A binder for this site on the RGS domain of human regulator of G-protein signaling 20 faces mixed chemistry. The surface is largely helical, with hydrophobic side chains among acids and arginines, so covering it means accommodating charges of both signs. The binder here is a 120-residue nanobody.

Target sequence: SFDKLMVTPAGRNAFREFLRTEFSEENMLFWMACEELKKEANKNIIEEKARIIYEDYISILSPKEVSLDSRVREVINRNMVEPSQHIFDDAQLQIYTLMHRDSYPRFMNSAVYKDLL

Starting nanobody: QLQLVESGGGLVQPGGSLRLSCEASGFTFDYDANAWYRQAPGKQRELVAFIFDDGATSYADSVKGRFTISRDNAKNTVYLQMNSLRPEDTAIYYCAKIVAPSQADVDLYWGKGTPVTVSS

Predicted complex (target, then binder):
């Protein structure tokens, strides 16, 4: 299942390689960065990591910008004044759902997946 | 018009259990997945658990092993079984439905929430 794939390093690496062939690797990279942010407890590190994630994946100027609903983007923008480890939860869920709905079925039929087995 | 109605919240002592329910009605979508969020006073709303239409699940680290999300498609209802409750689980719990209103888009729709208080 998709959740089982995403909990192992081998599964994540294979899926990331597949997304690269479809020009959507930024979705996986964003998801992974958000997972790491949620593990942080130090307020200063949370603020630093949130800024990096924003600049890399949320900013409209980034070549790795992920596609987000404008309402979700607006909430993120307001919360960047004092970000928490949960600042990207809505965005992360939307991106994860997109990968599950769209990319994962094609991955399951790909050579990359078959080599992973 | 999609409607989400949560129930099952209340007051419980630490170590206790509650089962939240969320019944969905209204328009049916091609993609149908569910999430539970919670929001404690003065804090940002956070994702607690979600379940996709194929049964794949995910949980926040803070609730793994204690909470279980499940769904009953015949009743169009999703559940959150909350065991070993702690005071930090006190929050308003929101049911959300994840839908795909267009080919590439994924949206979240929210219920009004059900309060859960864990205190001695």

All structures and binding outcomes below are computed predictions, not measurements. Numbering is sequential along each chain rather than by an antibody scheme. Each mutant is made from, and compared with, the best design so far, called the reference.

## Y31N

In CDR1, Y31 lies against target T97, H100 and R101 and hydrogen-bonds to H100. The prediction for Y31N is that binding is down. Asparagine makes only a backbone hydrogen bond to R101. A new salt bridge from binder D53 to that arginine apparently cannot make up for the ring.

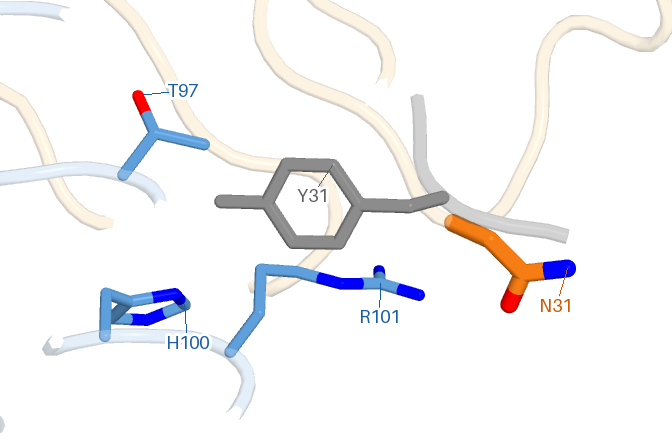
Y31N beside target T97, H100 and R101, with the old side chain gray, the new one orange and target residues blue. Each close-up shows one of several predicted models, with close polar atoms joined by dashes; a bond that most other predictions lack is treated as absent in the text.

## Y31S

Serine replaces the same tyrosine over target T97, H100 and R101. With Y31S, predicted binding probably weakens. S31 has no stable contact, although binder D32 now pairs with R101. Both small polar replacements seem to cover this patch less well than tyrosine.

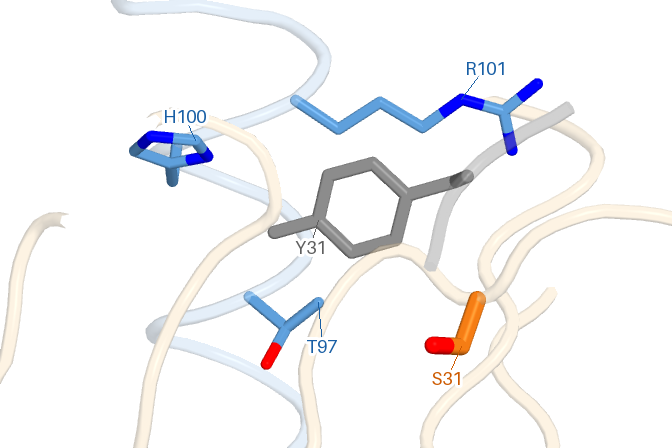
Y31S with target T97, H100 and R101.

## S102K

S102 in CDR3 makes a backbone hydrogen bond to target R101. In the modelled complex, S102K is an affinity-neutral change. Lysine only grazes R101, and binder Y31 loses contacts, but binder A100 and P101 gain backbone bonds to the arginine, which may compensate.

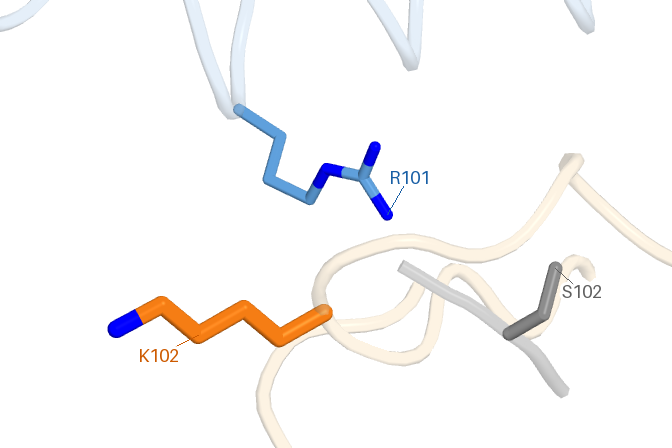
S102K near target R101, with the old binder overlaid on the new pose.

## D107G

D107 in CDR3 forms a salt bridge with target R71, close to the like charge of target D69. After D107G, predicted affinity is far worse. The mutant cannot be placed reliably, so lost charge pairing and a floppier loop are only possible explanations.

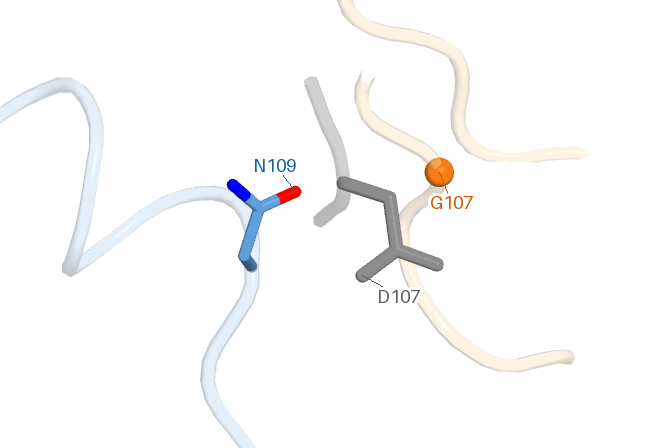
D107G with target N109, the old binder overlaid on the new pose.

## D54Q

D54 in CDR2 hydrogen-bonds to target H100. The computed call for D54Q is that binding is sharply down. No dependable pose emerges. The histidine may need a short, acidic partner, whereas glutamine is longer and neutral.

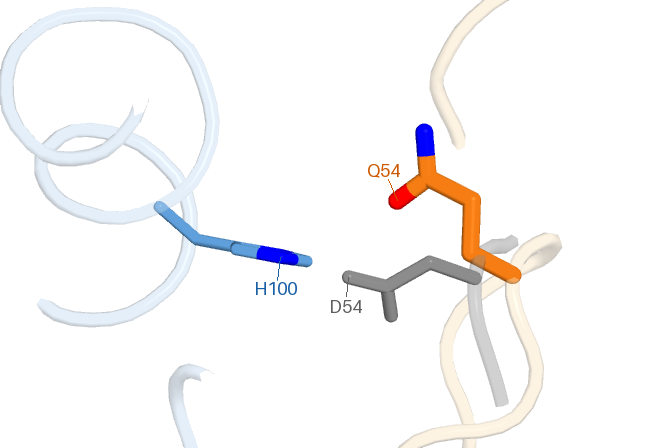
D54Q with target H100.

## A100R

Binder A100 in CDR3 rests against target R101. With A100R, predicted binding weakens greatly. The new contacts are uncertain, but a bulky positive side chain beside an arginine plausibly brings both crowding and repulsion.

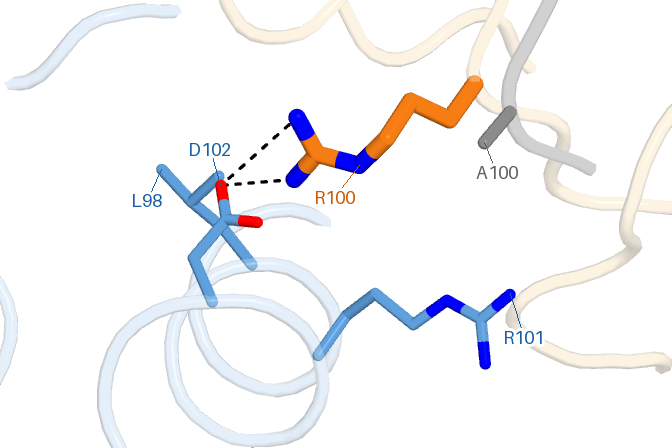
A100R with target L98, R101 and D102.

## A100D

An acid now replaces the alanine next to target R101. The A100D mutation is predicted to be affinity-neutral. Aspartate finds no lasting partner, while binder P101 settles against target T97 and R101 and binder S102 and Q103 lose their backbone bonds to R101. The loop seems to exchange contacts without forming a salt bridge.

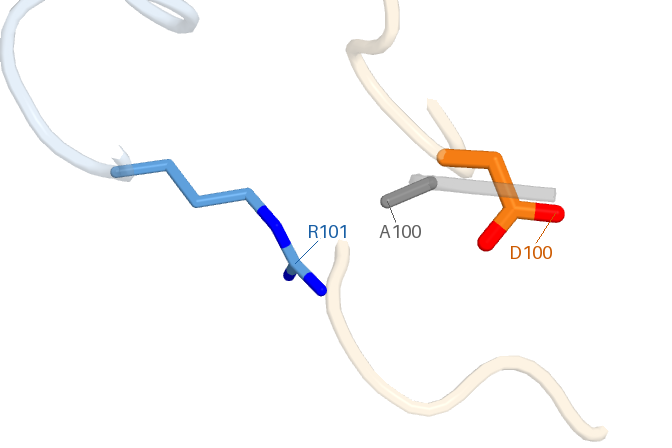
A100D with target R101.

## F50W

F50 in CDR2 sits on target L93 and Y96. Following F50W, computed affinity worsens. Tryptophan touches the same residues, and binder Q103 loses a backbone bond to target R101. The contacts give no clear explanation, though the larger ring may fit less comfortably.

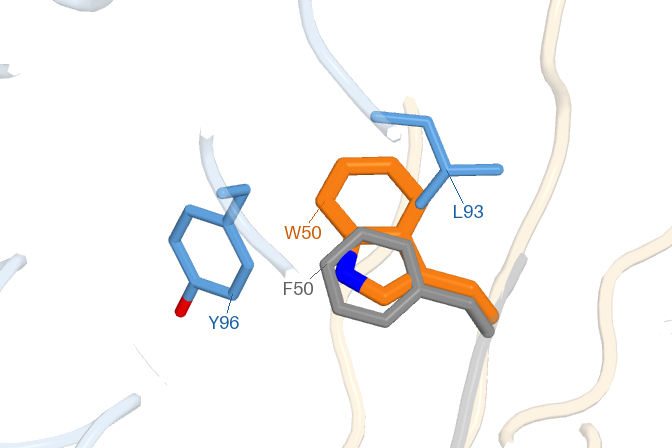
F50W with target L93 and Y96.

## A56N

A56 in CDR2 touches target D3. The prediction for A56N is that binding is flat. Asparagine keeps that contact and adds a hydrogen bond to target Y96, perhaps only repaying the cost of removing water from its amide.

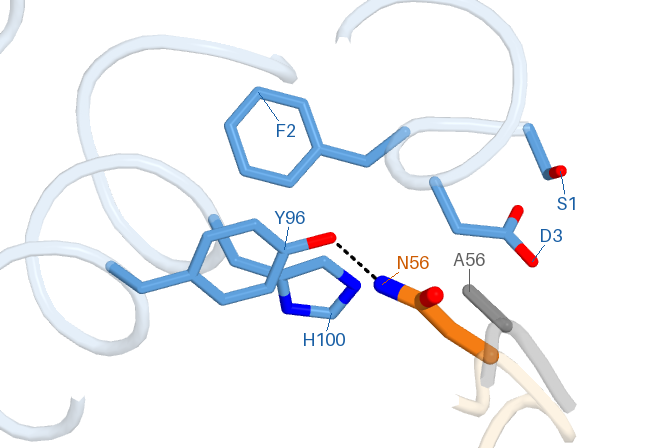
A56N with nearby target residues, including D3, Y96 and H100.

## D107P

Proline replaces the CDR3 aspartate that pairs with target R71. With D107P, modelled binding probably weakens. P107 merely brushes target D69, R71 and Q94. Both proline and glycine remove the salt bridge, suggesting that the acid matters in the starting design, which is still the reference.

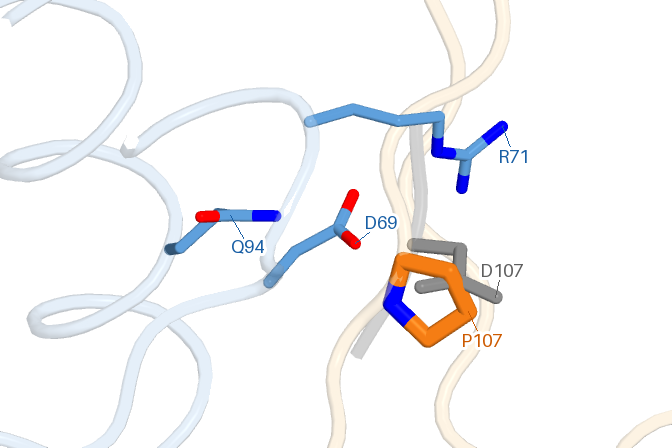
D107P with target D69, R71 and Q94.

## F52L

F52 in CDR2 contacts target Y96, T97 and H100. In the modelled complex, F52L is an affinity-enhancing change. Leucine keeps Y96 and H100 but gives up T97, and binder D54 now nestles against H100. The smaller side chain may let the loop seat better. F52L is carried forward in the new reference.

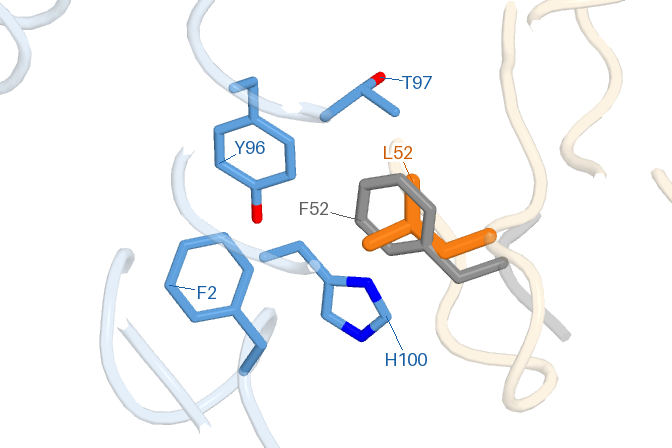
F52L with target F2, Y96, T97 and H100.

## I98L

Binder I98 in CDR3 lies against target L93 and T97. After I98L, predicted affinity is maintained. Leucine also reaches target Q94, but binder Q44 loses packing against target N79 and S84, as does binder V106 against target L98. These shifts may cancel, and the mutation is not kept.

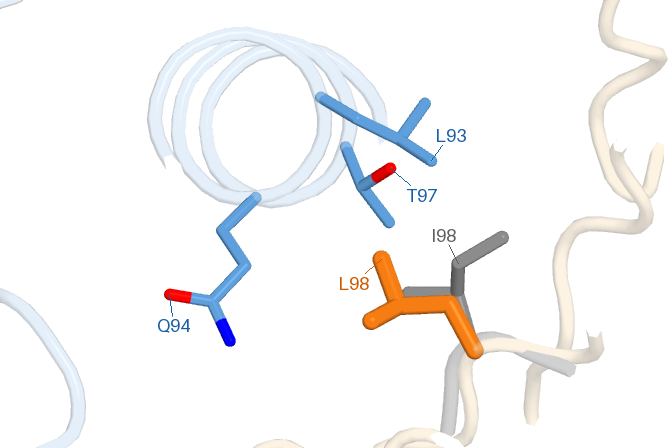
I98L with target L93, Q94 and T97.

## V106D

In the reference, CDR3 residue V106 touches target Q94, T97 and L98. The computed call for V106D is that binding is slightly up. Aspartate instead lies against target R71 and forms a salt bridge with it. Nearby target D69, and binder Y31's lost contacts with target H100 and R101, may limit the gain. V106D joins F52L in the reference.

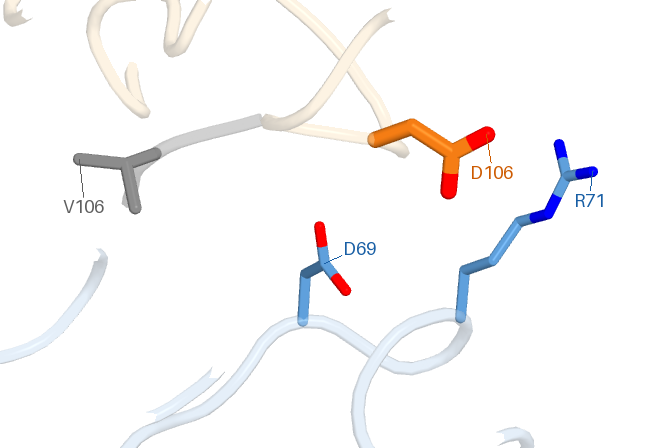
V106D with target D69 and R71, the old binder overlaid on the new pose.

## T57K

T57 in CDR2 now only skims target D3. With T57K, predicted binding holds steady. Lysine's contact is just as faint, so its charge probably stays in solvent. New CDR3 contacts bring no net benefit, and threonine stays.

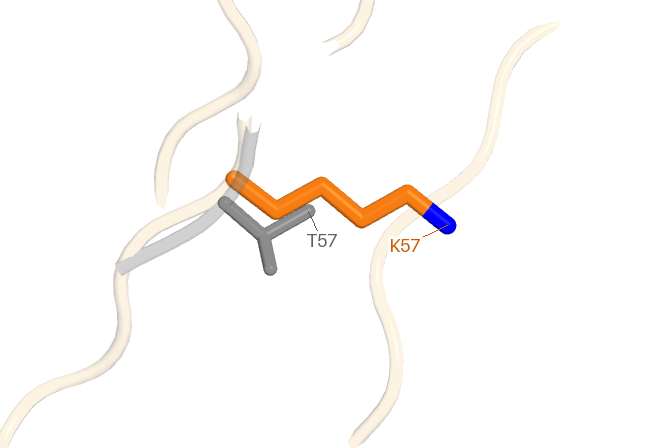
T57K, with no target residue close enough to draw.

## D53L

D53 in CDR2 has only marginal contact with target H100. The D53L mutation is predicted to reduce affinity. Leucine finds no steady partner, and binder D106 loses its salt bridge to target R71. The effect may be indirect, with the aspartate helping to set loop shape or binder orientation.

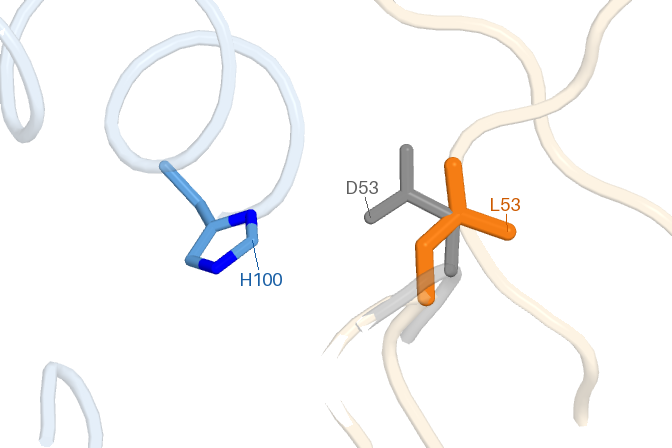
D53L with target H100.

## I98L alongside V106D

With V106D in place, binder I98 rests only on target L93. After I98L on this background, predicted affinity improves slightly. Leucine trades L93 for target Q94 and T97, with no losses elsewhere. It may fill space that V106 vacated, which would explain why the same mutation was neutral earlier. I98L enters the reference.

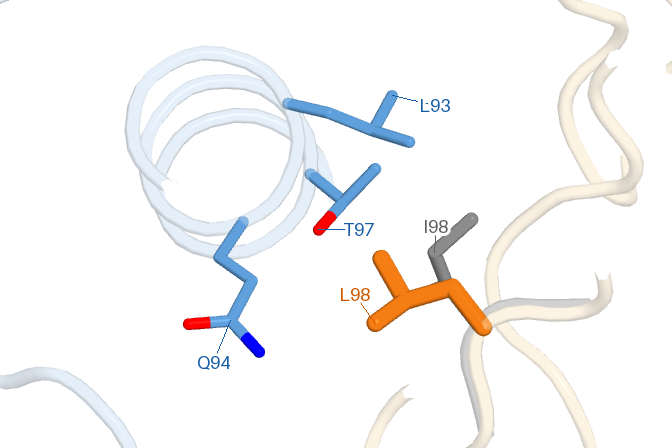
I98L with target L93, Q94 and T97.

## T57Y

Binder T57 still makes only glancing contact with target D3. The prediction for T57Y is that binding is flat. Tyrosine engages D3 no more closely, suggesting that the ring has little surface to cover here.

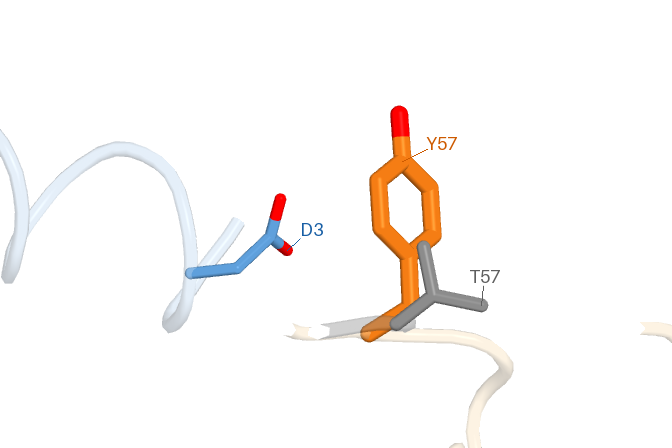
T57Y with target D3.

## T57R

Arginine replaces the same threonine at the fringe of target D3. With T57R, computed binding holds steady. Contact remains slight and no salt bridge forms. Together with lysine and tyrosine, this points to a tolerant position at the rim.

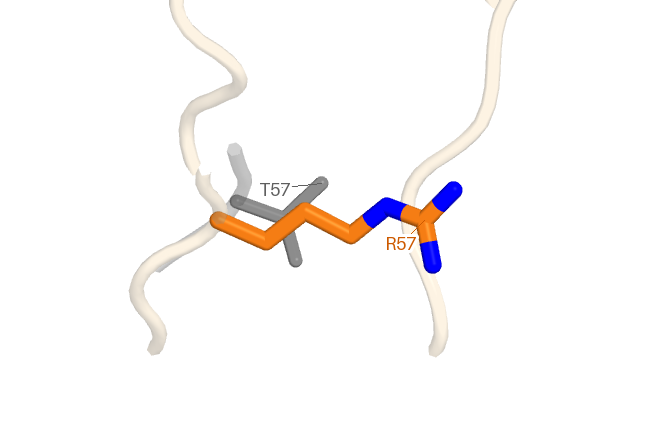
T57R, with no target residue near enough to show.

## D32Q

In the reference, CDR1 residue D32 touches target T97 and forms a salt bridge with target R101. In the modelled complex, D32Q is an affinity-reducing change. Glutamine keeps the T97 contact but loses the salt bridge, so charge is likely what counts. D32 stays.

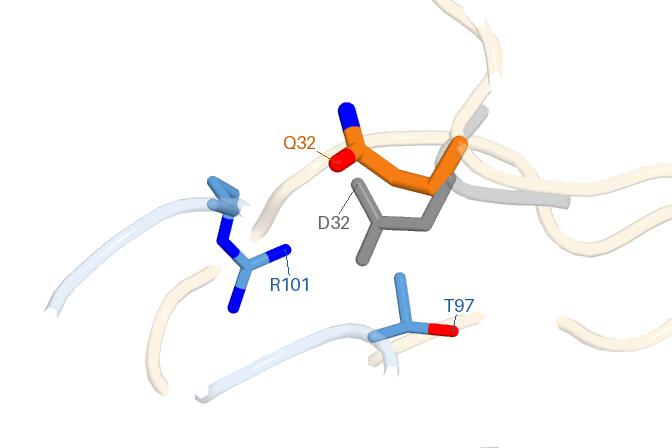
D32Q with target T97 and R101.

## The resulting design

The best design carries F52L, I98L and V106D. It is predicted to bind far better than the starting nanobody, with moderate confidence in the modelled interface.

Final sequence: QLQLVESGGGLVQPGGSLRLSCEASGFTFDYDANAWYRQAPGKQRELVAFILDDGATSYADSVKGRFTISRDNAKNTVYLQMNSLRPEDTAIYYCAKLVAPSQADDDLYWGKGTPVTVSS

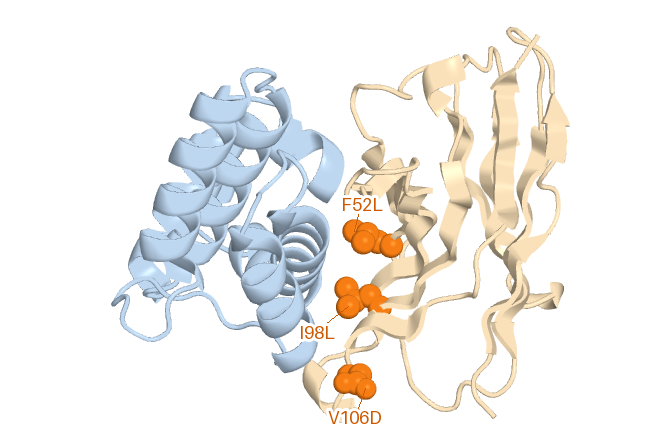
The final complex, with the target pale blue, the binder pale orange and side chains that differ from the start as orange spheres.

## What the target wants

The predictions favor moderately sized hydrophobic side chains along the target helix from L93 to H100. Binder F50 covers target L93 and Y96, binder L52 meets target H100, and binder L98 covers target Q94 and T97, an advantage seen only alongside V106D.

They also favor acids around that patch: binder D32 for target R101, D54 for target H100 and D106 for target R71. Binder D53 and D107 appear worth keeping, although D107 is tested only before D106 takes over the salt bridge. In the framework, Y37, Q44, E46 and L47 hydrogen-bond to target D90, S84, H86 and D89 respectively, but no mutant tests them.

The predictions argue against removing those acids, enlarging binder position 50 to tryptophan, placing arginine at binder position 100 or, in the starting design, swapping Y31 for a small polar residue. Added charge or bulk at binder position 57 offers no predicted gain.